Biochemist: The target is a ferrous iron transporter FeoA-like domain-containing protein from Pseudomonadota.

Target sequence: MSEEAEIESDIGKIYRILSLRKCPLSQRVSLYTRGIIPGKEIRLRQISPLGDPLIVEINQQTFAINRDMWSCFDLEECRS

Starting antibody Fv, numbered sequentially along each chain: VH: EVQLVESGGGLVQPKGSLKLSCAASGFTFSNLAMNWVRQAPGKGLEWVARILNEFFGYVTYYADSVKDRFTISRDDSQSMLYLQMNNLKTEDTAMYYCVRHLFDYWGQGTSVTVSS VL: DIQMTQSPASLSASVGETVTITCRASGNVGKYLAWFQQKQGKSPQLLVYNINKLRDGVPSRFSGSGSGTQYSLKINSLQPEDFGSYYCQHLGLSSVTFGGGTKLEIK

Structural biologist: Every structure and binding effect here is a computed prediction, presumably reasonable but never measured.

Biochemist: Does VH Ala33→Val/Leu52→His/His101→Phe outperform the starting design?

Structural biologist: Yes, it is predicted to bind better and becomes the template. VH Val33 in CDR-H1 reaches target Pro49, which alanine did not, and VH His52 keeps leucine's contact with that proline. In CDR-H3, VH Phe101 gives up histidine's hydrogen bond to the Pro49 backbone but packs against target Glu8, Ile47 and Pro49. VL Leu93 loses Pro49. Fuller nonpolar packing probably helps, though no swap can be credited alone.

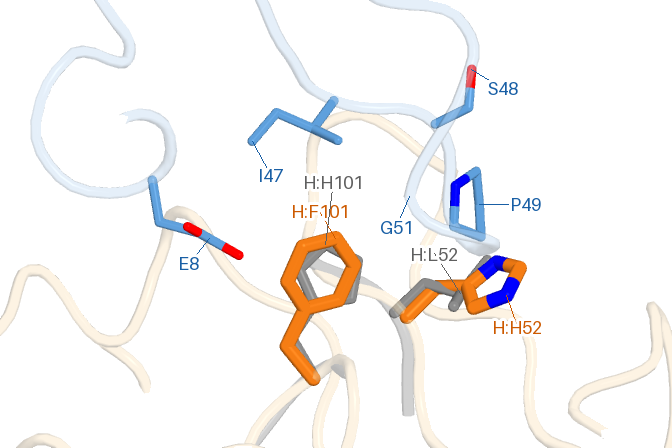
VH His101→Phe/Leu52→His near target Glu8, Ile47 and Pro49, with old side chains gray, new ones orange and target residues blue. In every panel, a dashed line is a polar contact in that particular model; only those that persist from model to model count as bonds in the text.

Biochemist: Would VH Asn53→Leu with VL Tyr32→Phe/Gly92→Tyr mature affinity?

Structural biologist: No, predicted affinity erodes sharply, and no reliable complex emerges. In the template, VL Tyr32 rests on target Leu50, VL Gly92 grazes it, and VH Asn53 grazes target Gln46. A tyrosine replacing glycine might crowd CDR-L3, but that is conjecture.

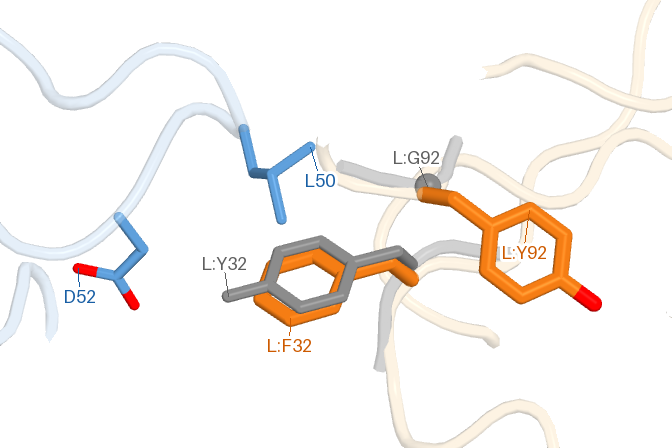
VL Tyr32→Phe/Gly92→Tyr overlaid on the template's pose, near target Leu50 and Asp52.

Biochemist: Is VH Phe27→Tyr/Leu102→Ile/Tyr105→Gln worth pursuing?

Structural biologist: No, it is predicted to bind far worse, with no dependable pose. Of these residues, only VH Leu102 steadily touches the target, at Leu50 and Gly51. Isoleucine branches nearer the backbone and may fit poorly, or the other swaps may unsettle the loops.

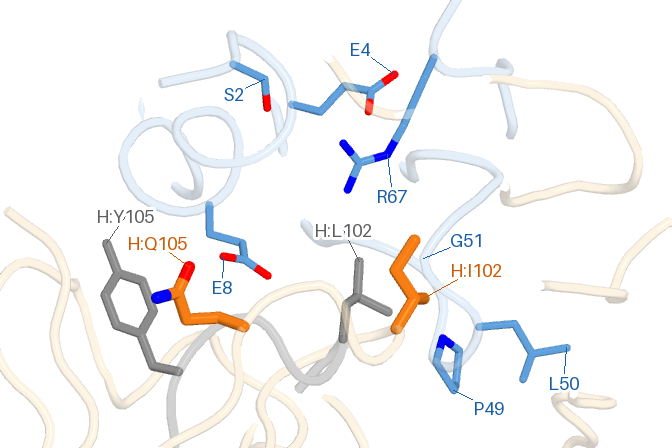
VH Leu102→Ile/Tyr105→Gln near target Glu4, Leu50 and Gly51.

Biochemist: How does VH Phe56→His/Phe101→Trp look?

Structural biologist: Poor: modelled binding deteriorates greatly. In CDR-H2, VH Phe56 covers target Gln46 through Pro49, plus Ile55. Histidine hydrogen-bonds to the Ile47 backbone but packs only on Gln46 and Pro49. VH Trp101 trades packing on Pro49 for target Gly51 and a bond to the Pro49 backbone. VH Arg100 gains a salt bridge to target Glu8, while VH Asn31 and Arg50 lose their hydrogen bonds. The new polar contacts apparently cannot compensate.

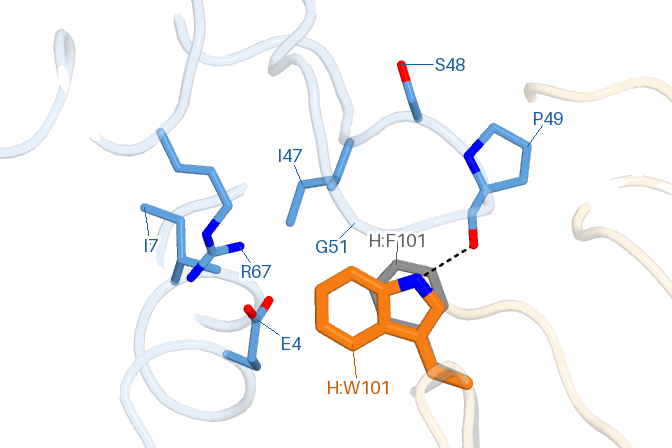
VH Phe101→Trp near target Ile47, Pro49 and Gly51.

Biochemist: Would you expect VH Phe56→Ile/Phe101→Ile to destabilise the complex?

Structural biologist: Yes, severely, and the prediction settles on no clear pose. Both template rings lie against target Ile47 and Pro49. Isoleucine keeps the hydrophobicity, so their size and flat shape may be what matters.

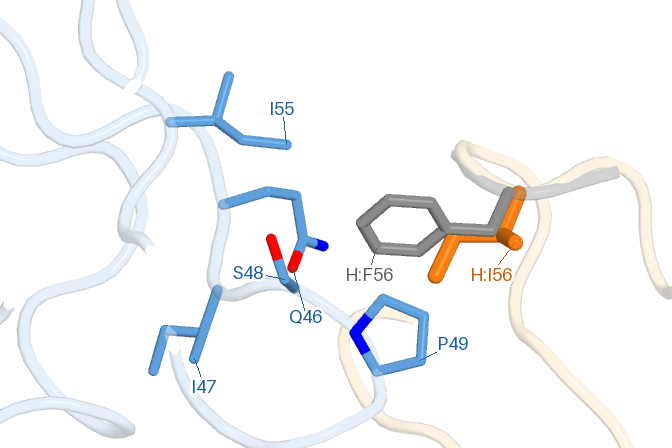
VH Phe56→Ile superimposed on the template's pose, near target Gln46, Ile47, Pro49 and Ile55.

Biochemist: How should VH Gly26→Ile/Phe27→Leu rank against the template?

Structural biologist: Far below it in predicted binding, with placement uncertain. Neither original residue steadily touches the target, so contacts don't explain this. The pair may support the shape of CDR-H1.

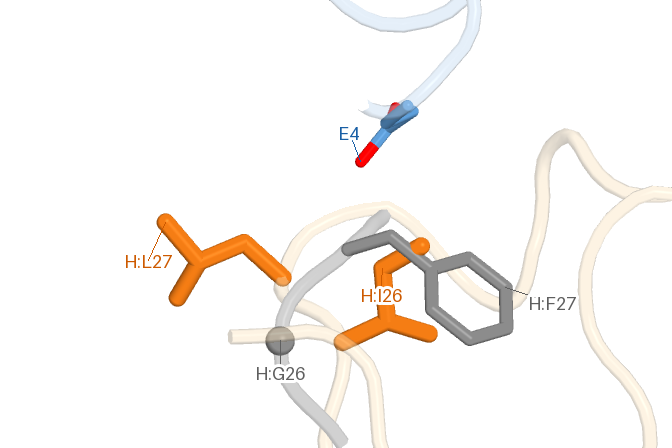
VH Gly26→Ile/Phe27→Leu overlaid on the template's pose, with target Glu4.

Biochemist: Does VH Phe56→Trp/Arg100→Lys outperform the template?

Structural biologist: Yes, it is predicted to, and it becomes the new template. VH Trp56 keeps all of phenylalanine's packing and adds hydrogen bonds to target Gln46 and the Ile47 backbone. An indole offers both a broad face and a donor, which seems to suit this strand. VH Lys100 forms a salt bridge with target Glu8, which arginine only brushed. VH Phe55 gains target Arg45, while VH Leu102 loses target Leu50. Either swap could drive the gain.

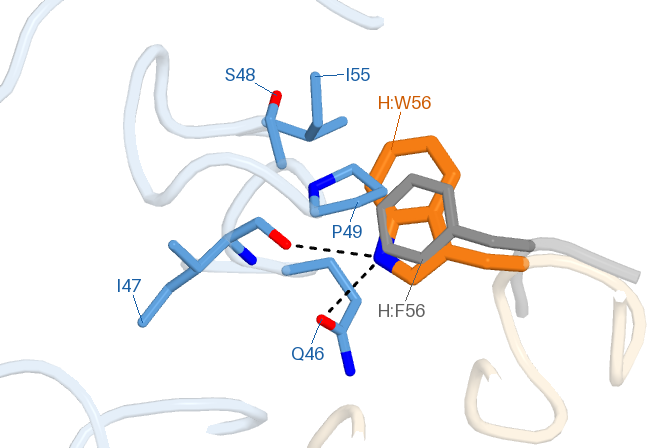
VH Phe56→Trp near target Gln46, Ile47, Ser48, Pro49 and Ile55.

Biochemist: Would VH Arg50→Leu with VL Tyr32→Arg/Tyr49→Leu count as affinity maturation?

Structural biologist: No, computed affinity falls steeply, without a credible pose. Leucine cannot make VH Arg50's hydrogen bond to the target Pro49 backbone. VL Tyr32, which covers target Leu50, becomes charged, and framework VL Tyr49 loses the ring that rests on target Glu4. Any of these could hurt.

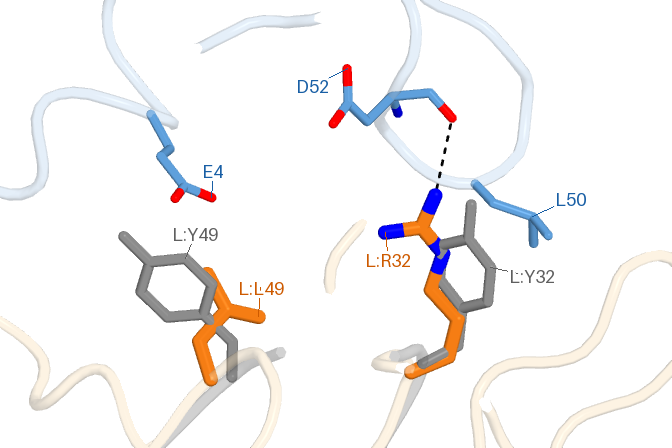
VL Tyr32→Arg/Tyr49→Leu near target Glu4, Leu50 and Asp52.

Biochemist: Is there a case for pursuing VH Leu32→Val/Lys100→Thr with VL Leu93→Ser?

Structural biologist: No, expected binding is much weaker and the pose unresolved. In the template, VH Leu32 packs on target Glu8 and VH Lys100 pairs with its charge. Shortening both and removing that charge probably leaves the target's helix poorly held. VL Leu93 only skims target Leu50.

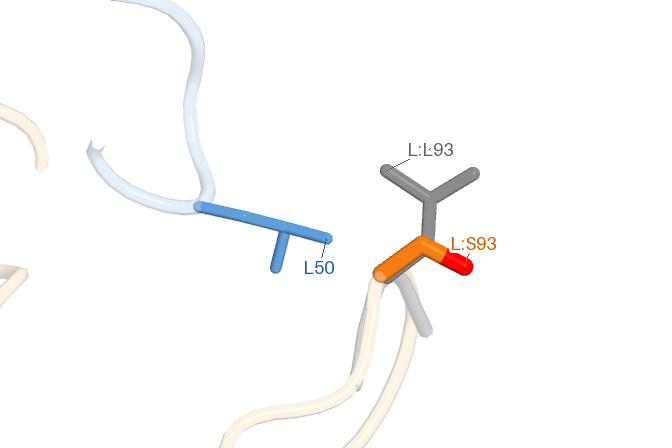
VL Leu93→Ser laid over the template's pose, beside target Leu50.

Biochemist: How does binding look with VH Arg50→Asp/Asn53→Tyr and VL Leu91→Glu?

Structural biologist: Much poorer in the prediction, which yields no trustworthy complex. Aspartate cannot replace VH Arg50 as a donor to the target Pro49 backbone, and glutamate puts a charge where VL Leu91 meets hydrophobic target Leu50. Both look unfavorable. The effect of enlarging VH Asn53 beside target Gln46 is unclear.

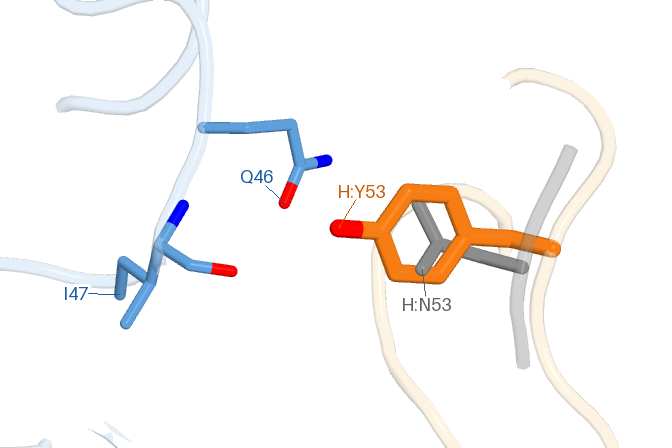
VH Asn53→Tyr superimposed on the template's pose, near target Gln46 and Ile47.

Biochemist: Would VH Arg50→Leu with VL Asp56→Phe/Leu91→Pro destabilise the complex?

Structural biologist: Yes, it is likely to be greatly destabilised. VH Leu50 makes no steady contact, so arginine's backbone bond is gone. VL Pro91 hardly reaches target Leu50, and VL Phe56 loses aspartate's faint touch on the target's N-terminus. VH Asn31 and Trp56 also lose their bonds to target Gln46. Extra packing by VH Leu102 and VL Leu93 seems insufficient.

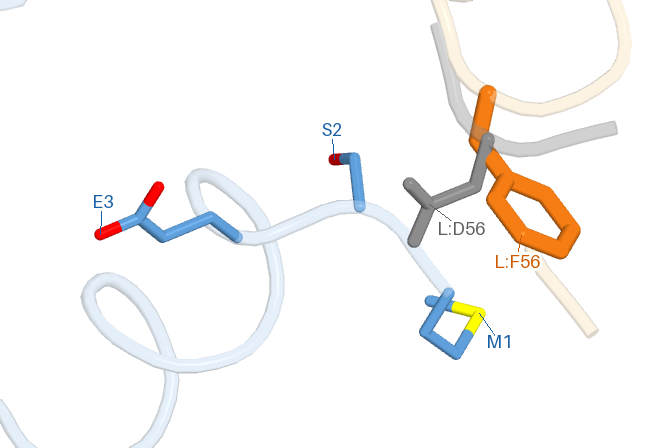
VL Asp56→Phe near target Met1, Ser2 and Glu3.

Biochemist: Where does VH Phe101→Lys with VL Asp56→Gln/Leu93→Met rank?

Structural biologist: Far below the template for predicted binding. VH Lys101 hydrogen-bonds to the backbone of target Ile47 and Ser48 and still packs on Ile47, but gives up target Glu8 and Pro49. VH Arg50 loses its bond too. VL Gln56 gains target Met1 and VL Met93 packs on target Leu50, yet these additions apparently do not offset the central losses.

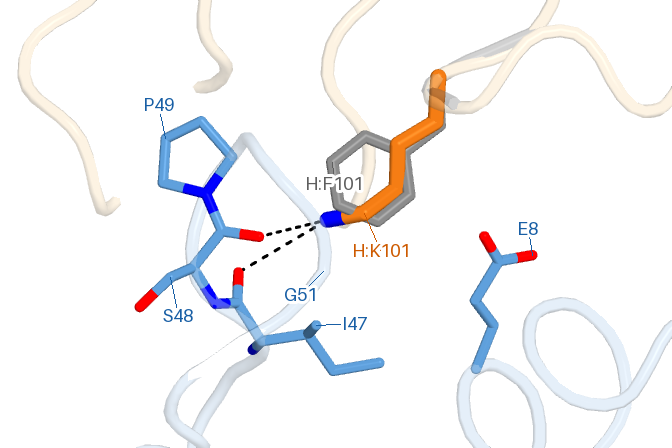
VH Phe101→Lys near target Glu8, Ile47, Ser48 and Pro49.

Biochemist: Does VH Phe55→Tyr/Asp104→Ala beat the template?

Structural biologist: No, they are predicted to perform alike, so the template stays. VH Tyr55 keeps target Gln46 but loses Arg45. VH Ala104 removes a negative charge near target Glu8 and touches target Met1. A loss and a gain may cancel, or both may be minor.

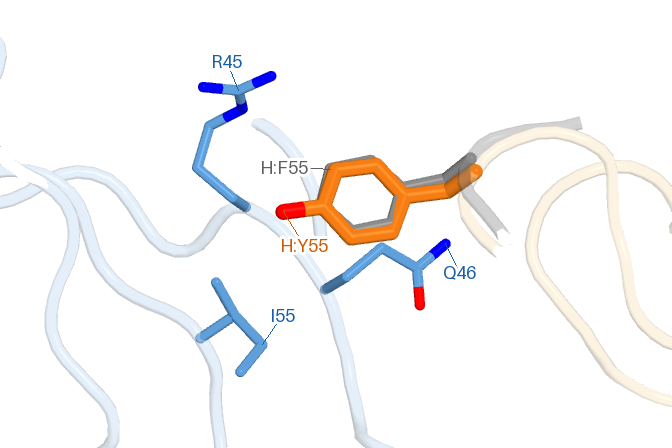
VH Phe55→Tyr near target Arg45, Gln46 and Ile55.

Biochemist: Would VH Phe101→Pro with VL Asp56→His mature affinity?

Structural biologist: No, modelled affinity drops heavily. VH Pro101 abandons target Glu8, Ile47 and Pro49 and merely grazes Gly51, while VL His56 has no steady contact. VH Asn31, Arg50 and Trp56 each lose a hydrogen bond. VL Lys31 and Lys53 find target Asn66 and Asp68 respectively, suggesting that the antibody shifts once the ring is gone.

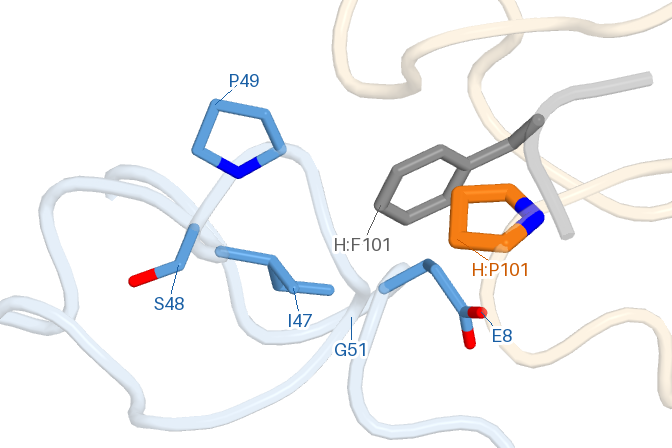
VH Phe101→Pro near target Glu8, Ile47, Pro49 and Gly51.

Biochemist: Is VH Val33→Phe/Leu102→Met worth following up?

Structural biologist: No, its predicted binding is far weaker. VH Phe33 still touches target Pro49, and VH Met102 adds target Leu50 to Gly51. However, VH Phe101 loses Pro49 and VH Trp56 loses its bond to target Gln46. The bulkier or longer side chains may displace useful neighbors.

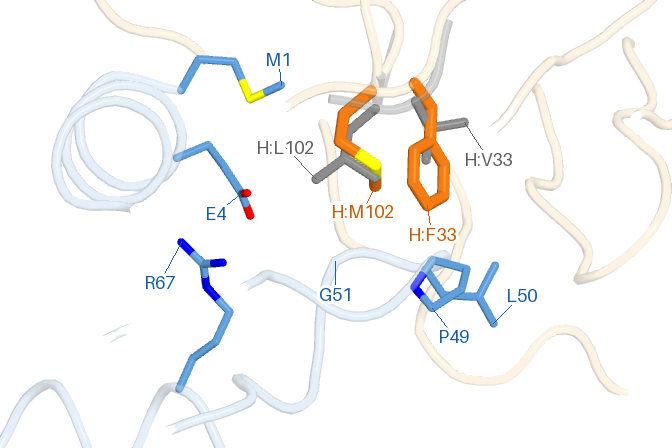
VH Val33→Phe/Leu102→Met near target Pro49, Leu50 and Gly51.

Biochemist: What is the outlook for VH Lys100→Phe/Phe101→Trp?

Structural biologist: Poor: computed binding declines drastically, leaving no convincing pose. The salt bridge to target Glu8 becomes impossible, and adjacent large rings may overfill the space by target Ile47 and Pro49. VH Trp101 also features in an earlier losing step, though never alone.

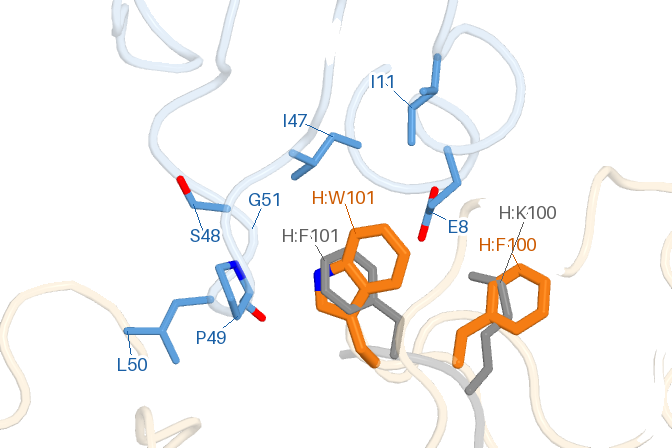
VH Lys100→Phe/Phe101→Trp near target Glu8, Ile11, Ile47 and Pro49.

Biochemist: Do you expect VH His52→Tyr/Phe55→Ala with VL Tyr32→Phe to destabilise the complex?

Structural biologist: Yes, a large destabilisation is predicted. VH Tyr52 keeps target Pro49 and VL Phe32 keeps target Leu50, but VH Ala55 loses target Arg45. VH Asn31 and Trp56 lose their bonds to target Gln46, and Trp56 stops packing on target Ile47. Reshaping CDR-H2 may unseat the tryptophan.

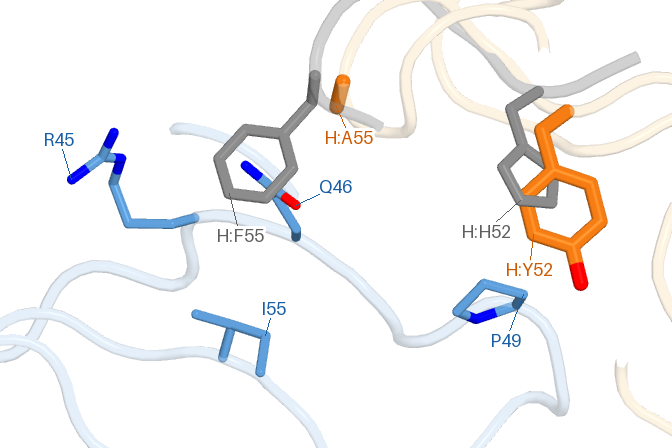
VH His52→Tyr/Phe55→Ala near target Arg45, Gln46 and Pro49.

Biochemist: Which design is best overall?

Structural biologist: The template carrying VH Ala33→Val/Leu52→His/Phe56→Trp/Arg100→Lys/His101→Phe, with VL unchanged. It is predicted to bind far better than the start, although its interface is only moderately certain.

Final sequence: VH: EVQLVESGGGLVQPKGSLKLSCAASGFTFSNLVMNWVRQAPGKGLEWVARIHNEFWGYVTYYADSVKDRFTISRDDSQSMLYLQMNNLKTEDTAMYYCVKFLFDYWGQGTSVTVSS VL: DIQMTQSPASLSASVGETVTITCRASGNVGKYLAWFQQKQGKSPQLLVYNINKLRDGVPSRFSGSGSGTQYSLKINSLQPEDFGSYYCQHLGLSSVTFGGGTKLEIK

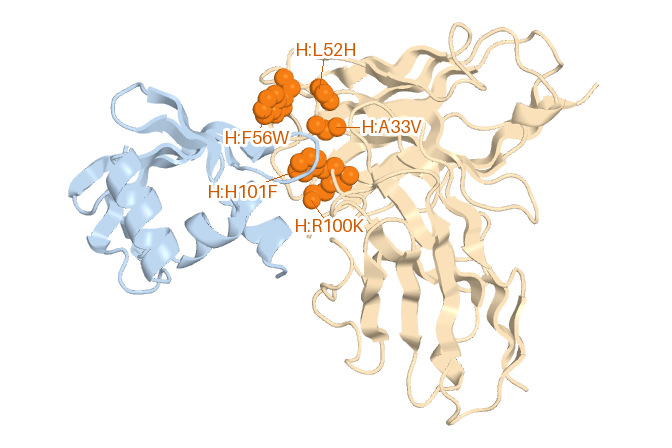
The whole final complex, with the target pale blue, the binder pale orange and side chains that differ from the start as orange spheres.

Biochemist: What does this target want from a binder?

Structural biologist: The predictions favor close packing along its strand and loop from Arg45 to Asp52, especially at Ile47 and Pro49. That means tryptophan at VH 56, phenylalanine at VH 101, modestly sized residues at VH 33 and 52, and probably a ring at VH 55. VH Arg50 and Asn31 supply hydrogen bonds to target Pro49 and Gln46. VL Tyr32 and Leu91 cover target Leu50, and VH Leu102 meets target Gly51. Positive side chains suit the acidic sites: VH Lys100 at target Glu8 and VL Lys31 at target Asp52.

The predictions disfavor shrinking the central rings, crowding target Pro49, replacing VH Arg50, putting charge against target Leu50 and altering VH Gly26/Phe27. Added hydrogen bonds seem useful only when the packing survives. Since every step combines swaps, these preferences for individual positions remain inferences.